A nanobody against a Bacteroidota dihydroneopterin aldolase

The target was 7,8-dihydroneopterin aldolase, an enzyme of folate biosynthesis, from Bacteroidota.

Target sequence: MLTVHLEDLVFHAHHGVYSGESAVGNSFQVSLSVSYDEENIKLNDLQNVINYEELYNIVKKRMAIPMPLLEEVAESIIRKIRHEYAKIKKVSITILKLNAPIEGIHGKVGITLTKKFD

Starting nanobody: EVQLLESGGGLVQPGGSLRLSCAASGRTFGIYSMAWFRQAPGKERELVSEINTDGDTLYADSVKGRFTISRDNSKNTLYLQMNSLKPEDTAVYYCNADNFRRSDFLDYWGQGTLVTVSS

Co-folded model of the target and the binder:
Amino acid sequence: MLTVHLEDLVFHAHHGVYSGESAVGNSFQVSLSVSYDEENIKLNDLQNVINYEELYNIVKKRMAIPMPLLEEVAESIIRKIRHEYAKIKKVSITILKLNAPIEGIHGKVGITLTKKFD
Amino acid sequence: EVQLLESGGGLVQPGGSLRLSCAASGRTFGIYSMAWFRQAPGKERELVSEINTDGDTLYADSVKGRFTISRDNSKNTLYLQMNSLKPEDTAVYYCNADNFRRSDFLDYWGQGTLVTVSS
């Protein structure tokens, strides 16, 4: 099984349920892994390789569409990836809000969503 | 470059139907994944439906079973058939073209067409 990784991508986006949070926006860190069977993948057959630039473009576009919950953003990205690449066996995405203004929390907070297909 | 123009919006009673069209001009339509988005007053823009270059479709849960997306690449036109319309479907509907497979293309949007569902 081959896995394509996008690690620690940073976006400025307007996700959240609080009016001040959604208006000003926040920095978010996104990590993505996409897995598929590498059967018949050869160095000279690029058509069977999932392109990480295409995955980045998908993530970038979906991160630009504000949503109240990070879970909704994550599901939107996974559904788009599955929609465009039918051979995918597993997708995992982690979305972390950087600098969350939560008392007592000075790190990153967020979610991971993982889906398997078959 | 591609330019998008939506049409078919209007006022309709609950339970009614409308068919939205999005005419594309410029480059060959068939290289883009196409989508409908909508934005209700005071709300964020949300995905309604998508159709990729292979013709596979995806729907938001709120419209699944009531709306049908389709495309005609020979006419460079995207369609949204909206049945069993509800007041909650009132929004400006936007046509969207993206070619995520090519990093040198911008994400393209139409001007929008208003759909009002009211008795």
């Amino acid at each position: 099984m081959l896995t394509v990784h996008l690690e620690d991508l940073v976006f400025h986006a307007h996700h959240g349920v609080y009016s001040g949070e959604s208006a000003v926006g926040n920095s978010f860190q996104v990590s993505l892994s996409v897995s598929y069977d590498e059967e018949n993948i050869k160095l000279n057959d690029l058509q069977n390789v999932i392109n990480y630039e295409e995955l980045y473009n998908i993530v970038k576009k979906r991160m630009a569409i504000p949503m109240p919950l990070l879970e909704e953003v994550a599901e939107s990205i996974i559904r788009k990836i599955r929609h465009e690449y039918a051979k995918i066996k597993k997708v995992s995405i982690t979305i972390l809000k950087l600098n969350a203004p939560i008392e007592g929390i000075h790190g990153k907070v967020g979610i991971t969503l993982t889906k398997k297909f078959d | 470059e591609v330019q998008l123009l939506e049409s078919g919006g209007g006022l309709v009673q609950p339970g009614g139907s409308l068919r939205l069209s999005c005419a594309a001009s410029g480059r060959t339509f068939g290289i883009y994944s196409m989508a409908w988005f909508r934005q209700a007053p005071g709300k964020e823009r949300e995905l309604v439906s998508e159709i990729n270059t292979d013709g596979d479709t995806l729907y938001a849960d709120s419209v699944k079973g009531r709306f049908t997306i389709s495309r005609d690449n020979s006419k460079n036109t995207l369609y949204l058939q909206m049945n069993s319309l509800k007041p909650e479907d009132t929004a400006v509907y936007y046509c969207n073209a993206d070619n995520f497979r090519r990093s040198d293309f911008l994400d393209y949007w139409g001007q929008g067409t208003l759909v009002t569902v009211s008795s």

The site was largely helical and rich in charge, with basic K61, R62, R79 and K80 alongside acidic E54 and E84, as well as H83 and the loop residues I65 and P66. Residues are numbered sequentially along each chain, without antibody numbering conventions. All structures were modeled, and every effect on binding is a prediction rather than a measurement. Each variant was built on, and compared with, the best design so far, called the parent.

1. D56S changed a CDR2 aspartate whose backbone hydrogen-bonded to target H83. Predicted binding trailed that of the parent. No reliable pose emerged, and since serine retains the backbone, the original contact does not explain the loss.

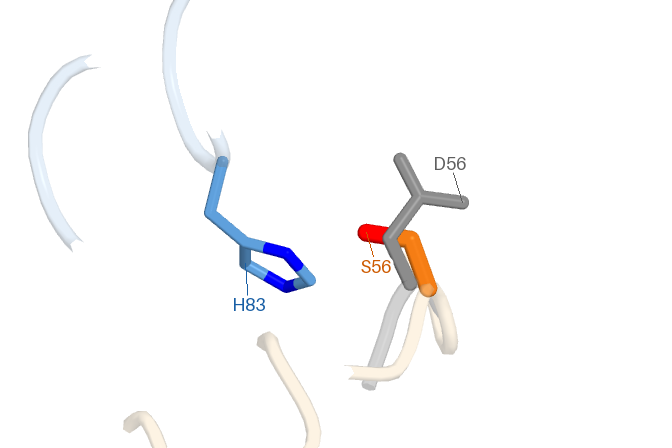
D56S near target H83, with the old side chain gray, the new one orange and target residues blue, as in all close-ups. Throughout, dashed lines are the polar contacts of just the one model drawn; the text counts only contacts that most of the models share.

2. N52H replaced a CDR2 asparagine that lay against target H83 and hydrogen-bonded to its backbone. The variant was judged a weaker binder in the model. Its placement was uncertain; the imidazole may have been unable to reproduce the amide's hydrogen bond.

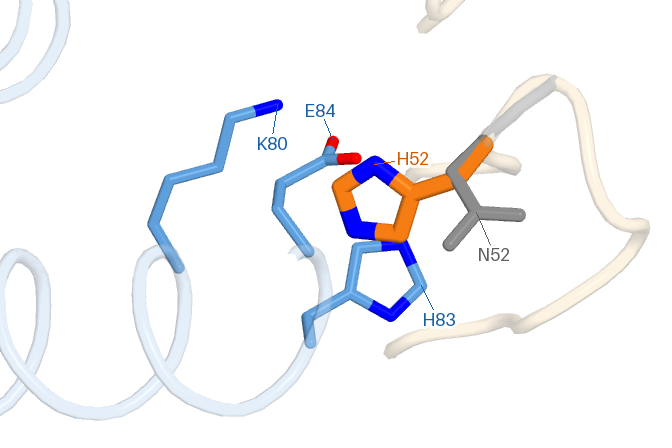
N52H overlaid on the parent's pose, with target K80, H83 and E84.

3. S33Y put a large ring in CDR1, where serine had hydrogen-bonded to target E84. This shifted predicted binding unfavorably. The complex could not be modeled with confidence, and crowding is one possible cause.

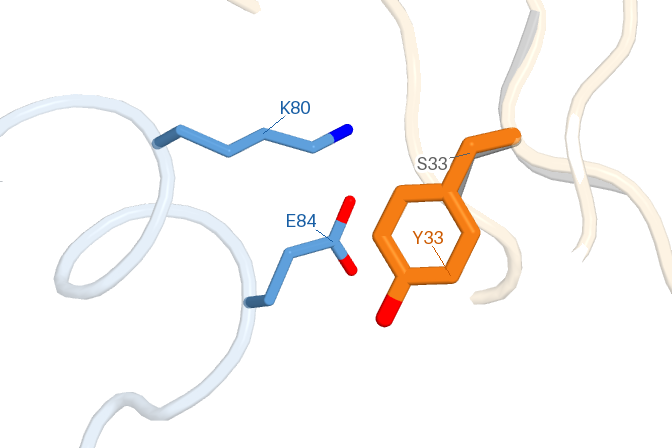
S33Y overlaid on the parent's pose, with target K80 and E84.

4. R101F removed a CDR3 arginine that packed and paired with target E54 and hydrogen-bonded to the backbone of E84. The predicted consequence was a loss of binding. No dependable pose was found, plausibly because phenylalanine supplies neither the charge nor the hydrogen-bond donors that this acidic patch accepts.

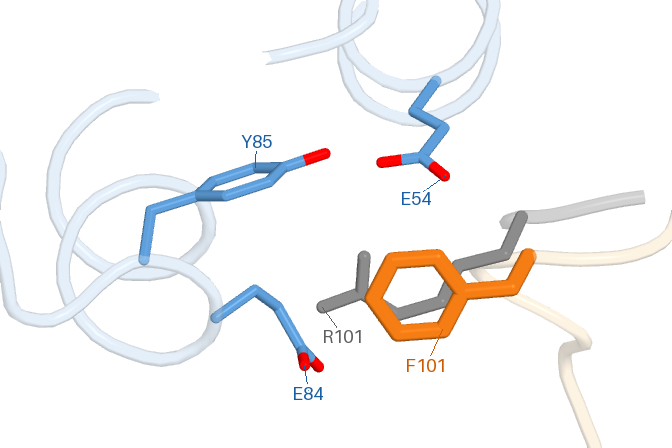
R101F overlaid on the parent's pose, with target E54, E84 and Y85.

5. L58D introduced an acid where a CDR2 leucine had rested on target R79 and H83. Predicted binding surpassed that of the parent. The aspartate formed a salt bridge with R79, suggesting that charge pairing suited this arginine better than nonpolar contact. Binder E50 also ceased to pack on target K80 and no longer lay near the like charge of E84. L58D was carried forward.

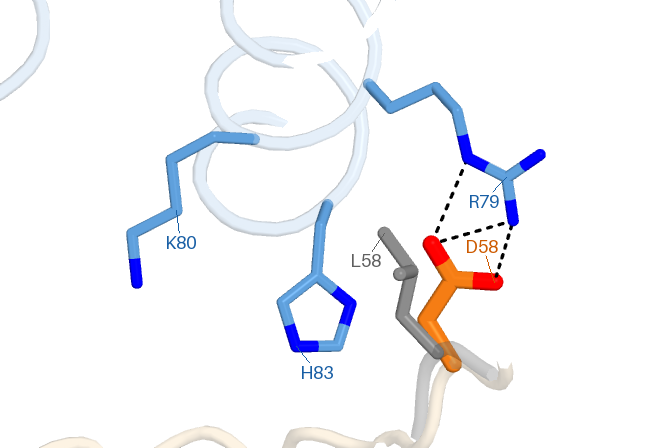
L58D with target R79, K80 and H83.

6. F100S removed a CDR3 ring that touched target E54, I58, E84 and Y85, at a position whose backbone hydrogen-bonded to N57. Binding was predicted to be far worse. The model settled on no clear pose, probably because serine left this broad packing surface uncovered.

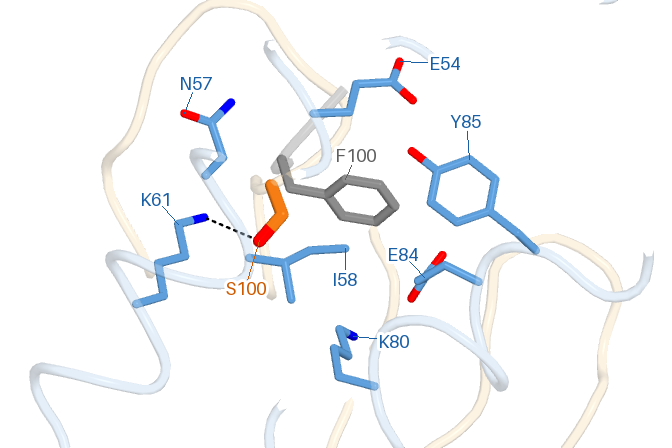
F100S with surrounding target residues, including E54, I58, E84 and Y85.

7. S33V exchanged the hydroxyl that bonded to target E84 for a small, branched hydrocarbon. Computed binding shifted sharply for the worse. No trustworthy pose resulted; in this parent, the hydrogen bond may have had no substitute.

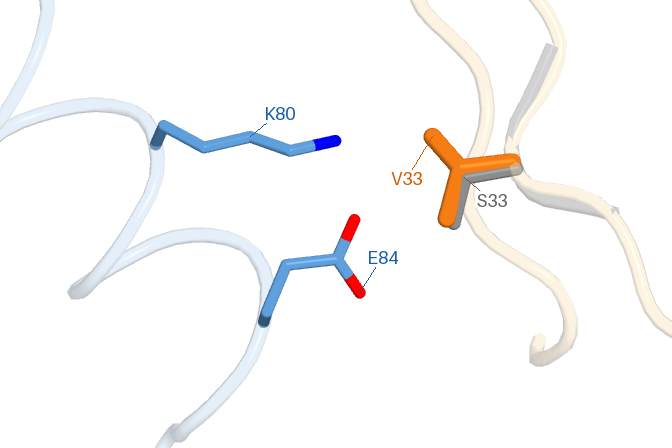
S33V overlaid on the parent's pose, with target K80 and E84.

8. D56T altered an aspartate that now only grazed target H83. A loss of binding was predicted. The pose was unresolved, and so slight an original contact offers little explanation.

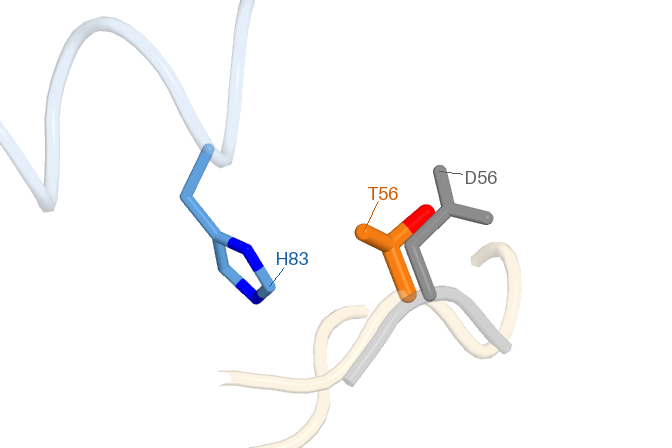
D56T with target H83.

9. E50N+N52Y+F100V changed three interface residues. Binder E50 had formed salt bridges with target R62 and K80 and touched H83, N52 had bonded to and packed on H83, and F100 had covered the patch around target I58. Predicted binding fell short of the parent's, with no secure pose. Lost charge pairs and reduced packing were both plausible causes, but the mutations could not be judged separately.

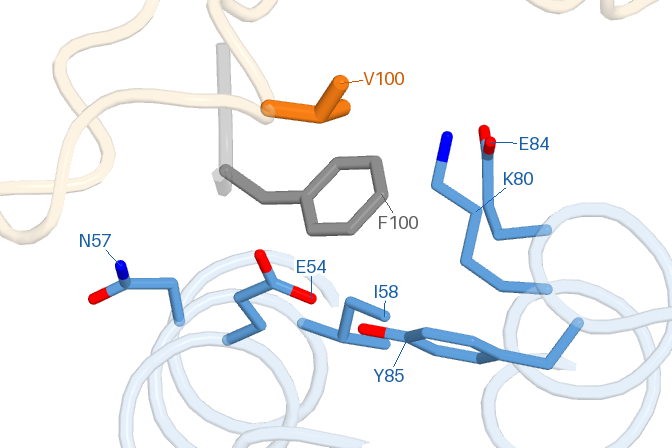
F100V from the triple variant, overlaid on the parent's pose near target E54, I58, E84 and Y85.

10. N96E+D98Y+F105S remodeled CDR3 around target K61. Binder N96 had hydrogen-bonded to that lysine, D98 had paired with it and K80, and F105 had packed on it and N57. The variant was judged far worse in predicted binding and could not be placed reliably. Disturbing several partners of one lysine at once may have been too costly.

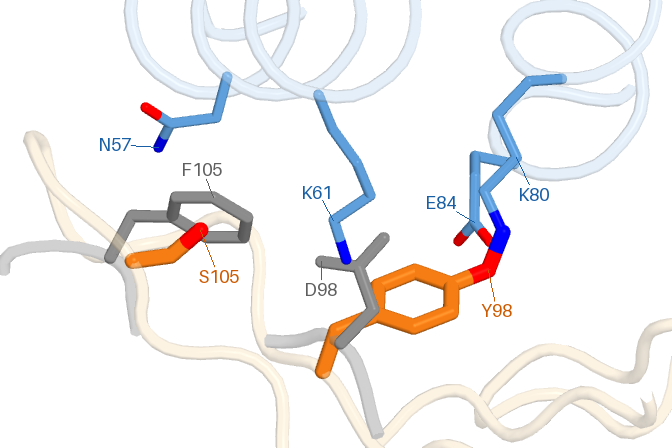
D98Y and F105S with target N57, K61, K80 and E84.

11. N52Y alone replaced the asparagine that contacted target H83 and its backbone. The mutation shifted predicted binding favorably. Tyrosine packed on both K80 and H83, while binder S33 gained a hydrogen bond to K80 and binder D54 bonded to and packed on H83. The ring, longer than that of histidine, apparently covered enough surface to repay the lost hydrogen bond. This suggested that the loss in variant 9 came from the accompanying mutations. N52Y was retained.

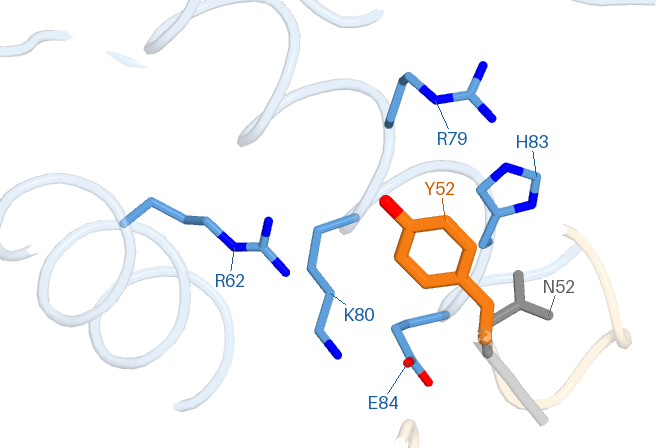
N52Y with target residues including K80, H83 and E84, the old binder overlaid on the new pose.

12. Y52N+T53I+R102P removed the ring from target K80 and H83, changed a threonine that brushed H83 and E84, and replaced an arginine whose backbone bonded to N57. A large loss of binding was predicted, and no convincing pose remained. The reversion presumably surrendered the tyrosine's gain, and proline restricts the backbone and lacks an amide hydrogen, but the individual costs were unknown.

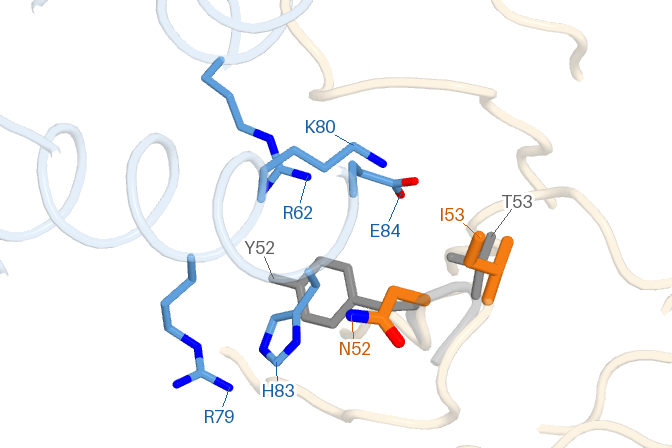
Y52N and T53I overlaid on the parent's pose, with target residues including K80, H83 and E84.

13. S103E placed an acid in CDR3, where serine had made only marginal contact with target E53. Predicted binding resembled that of the parent. The glutamate found no lasting partner, and although binder Y52 and T53 gained packing on target E84, the mutation was not kept.

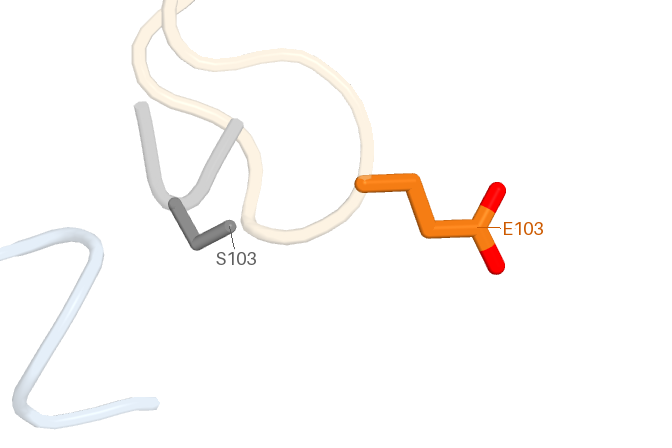
S103E, with the old binder overlaid on the new pose and no target residue close enough to draw.

14. S33V+D54Y+D98E changed one residue in each CDR. Binder S33 had hydrogen-bonded to target K80 and E84, D54 had bonded to and packed on H83, and D98 had paired with K61 and K80. The model judged binding better. V33 packed on K80, Y54 lay against target Q47 and bonded to its backbone, and E98 preserved both salt bridges. Binder Y52 and T53 gained packing on E84, T53 added a backbone hydrogen bond to it, and binder D61 no longer lay near the like charge of target E72. No single mutation could be credited. Valine had been costly in variant 7, so its acceptance probably depended on changed neighbors. All three mutations were carried forward.

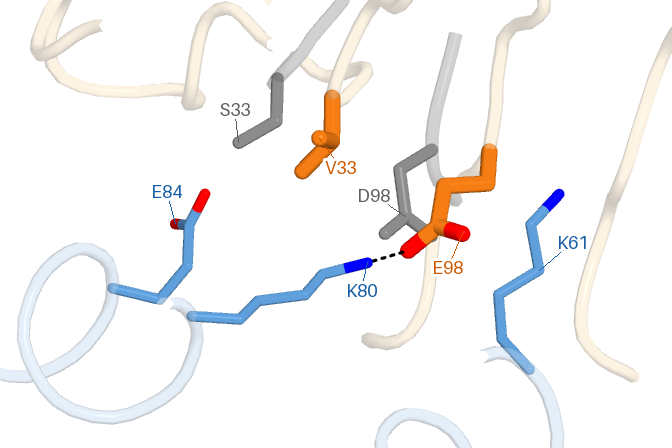
D98E and S33V with target K61, K80 and E84.

15. D56T was tested in this parent, where the aspartate both hydrogen-bonded to and packed on target H83. Computed binding moved strongly in the unfavorable direction. The nanobody adopted a different pose, with threonine against target M67. Together with the earlier substitutions here, this suggested that aspartate helped maintain the binding orientation in a way that small hydroxyl side chains did not.

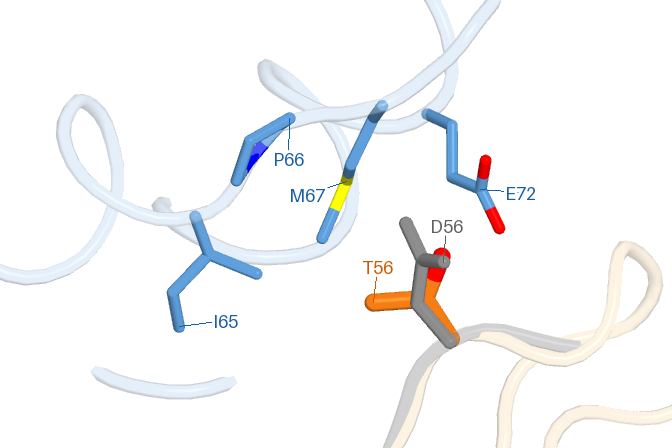
D56T with target I65, P66, M67 and E72, the old binder overlaid on the new pose.

16. F100L substituted an aliphatic side chain for the ring lying on target E54, I58, E84 and Y85. The predicted result was a large loss, without a well-defined pose. Hydrophobicity alone appeared insufficient, and the size or flatness of phenylalanine probably mattered.

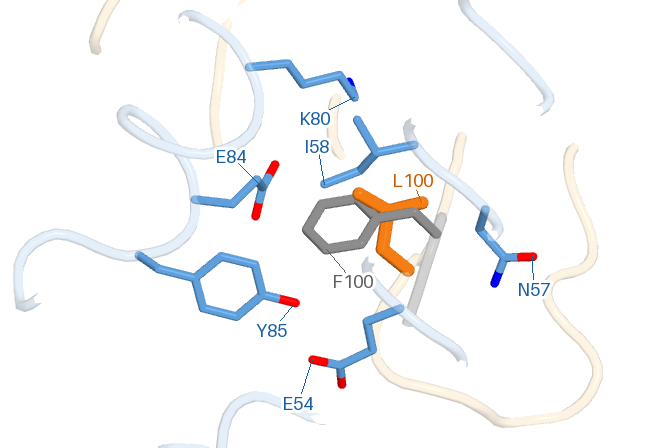
F100L with surrounding target residues, including E54, I58, E84 and Y85.

17. S103E was introduced into the current parent, whose serine again just reached target E53. Predicted binding lagged far behind the parent's, and the pose was indeterminate. Repulsion from E53 was conceivable, but the contacts do not explain why the same mutation had been neutral in variant 13.

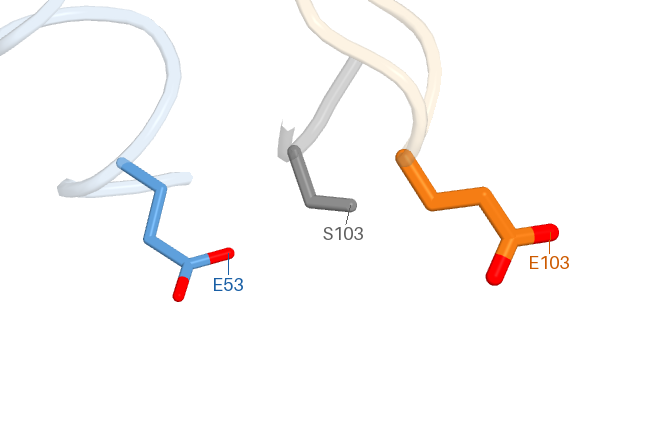
S103E with target E53.

18. I31L exchanged isomers at a CDR1 position with no persistent target contact. Binding was judged equivalent in the model. Leucine likewise stayed clear of the target, although binder R101 lost its salt bridge with target E54. The parent was kept.

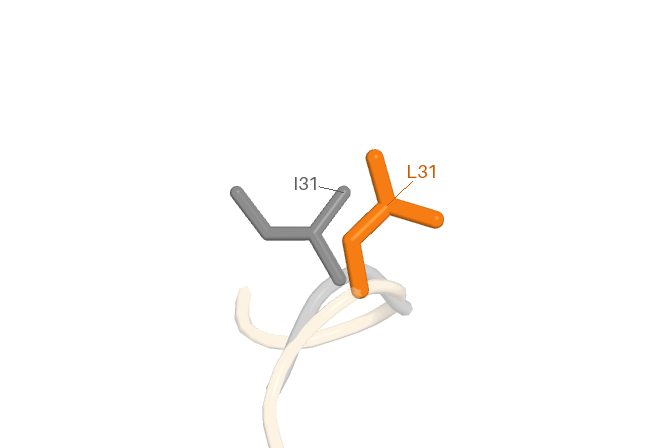
I31L, with no target residue close enough to draw.

The best design overall was variant 14, carrying S33V+N52Y+D54Y+L58D+D98E relative to the start. Its predicted binding was far better than that of the starting nanobody, and its interface was modeled with moderate confidence.

Final nanobody: EVQLLESGGGLVQPGGSLRLSCAASGRTFGIYVMAWFRQAPGKERELVSEIYTYGDTDYADSVKGRFTISRDNSKNTLYLQMNSLKPEDTAVYYCNAENFRRSDFLDYWGQGTLVTVSS

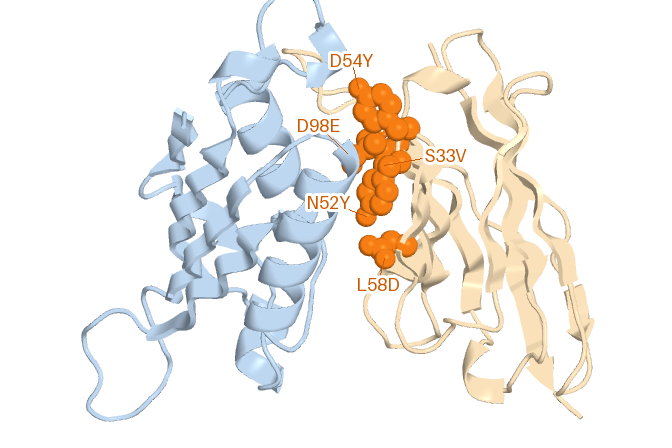
The final complex, with the target pale blue, the binder pale orange and side chains that differ from the start as orange spheres.

The predictions favored a binder that matched this site's charges and covered the surfaces between them. Acids at binder positions 50, 58 and 98 met target R62, R79, K61 and K80, while binder N96, F105 and D107 also engaged K61. Of these, only the acid at 58 was tested alone. Binder R101 answered the target's acidic E54 and E84.

The favored packing came from binder F100 on the patch around target I58 and Y85, and from binder Y52 across K80, H83 and E84. Aspartate was preferred at binder position 56, beside H83. Binder V33 and Y54 were supported only in combination with each other and E98.

The predictions argued against a smaller side chain at binder position 100, phenylalanine at 101, serine or threonine at 56, histidine at 52 and tyrosine at 33. Glutamate at 103 offered no benefit and could be costly. Like valine at 33, it showed that a mutation's predicted effect in one parent need not hold in another.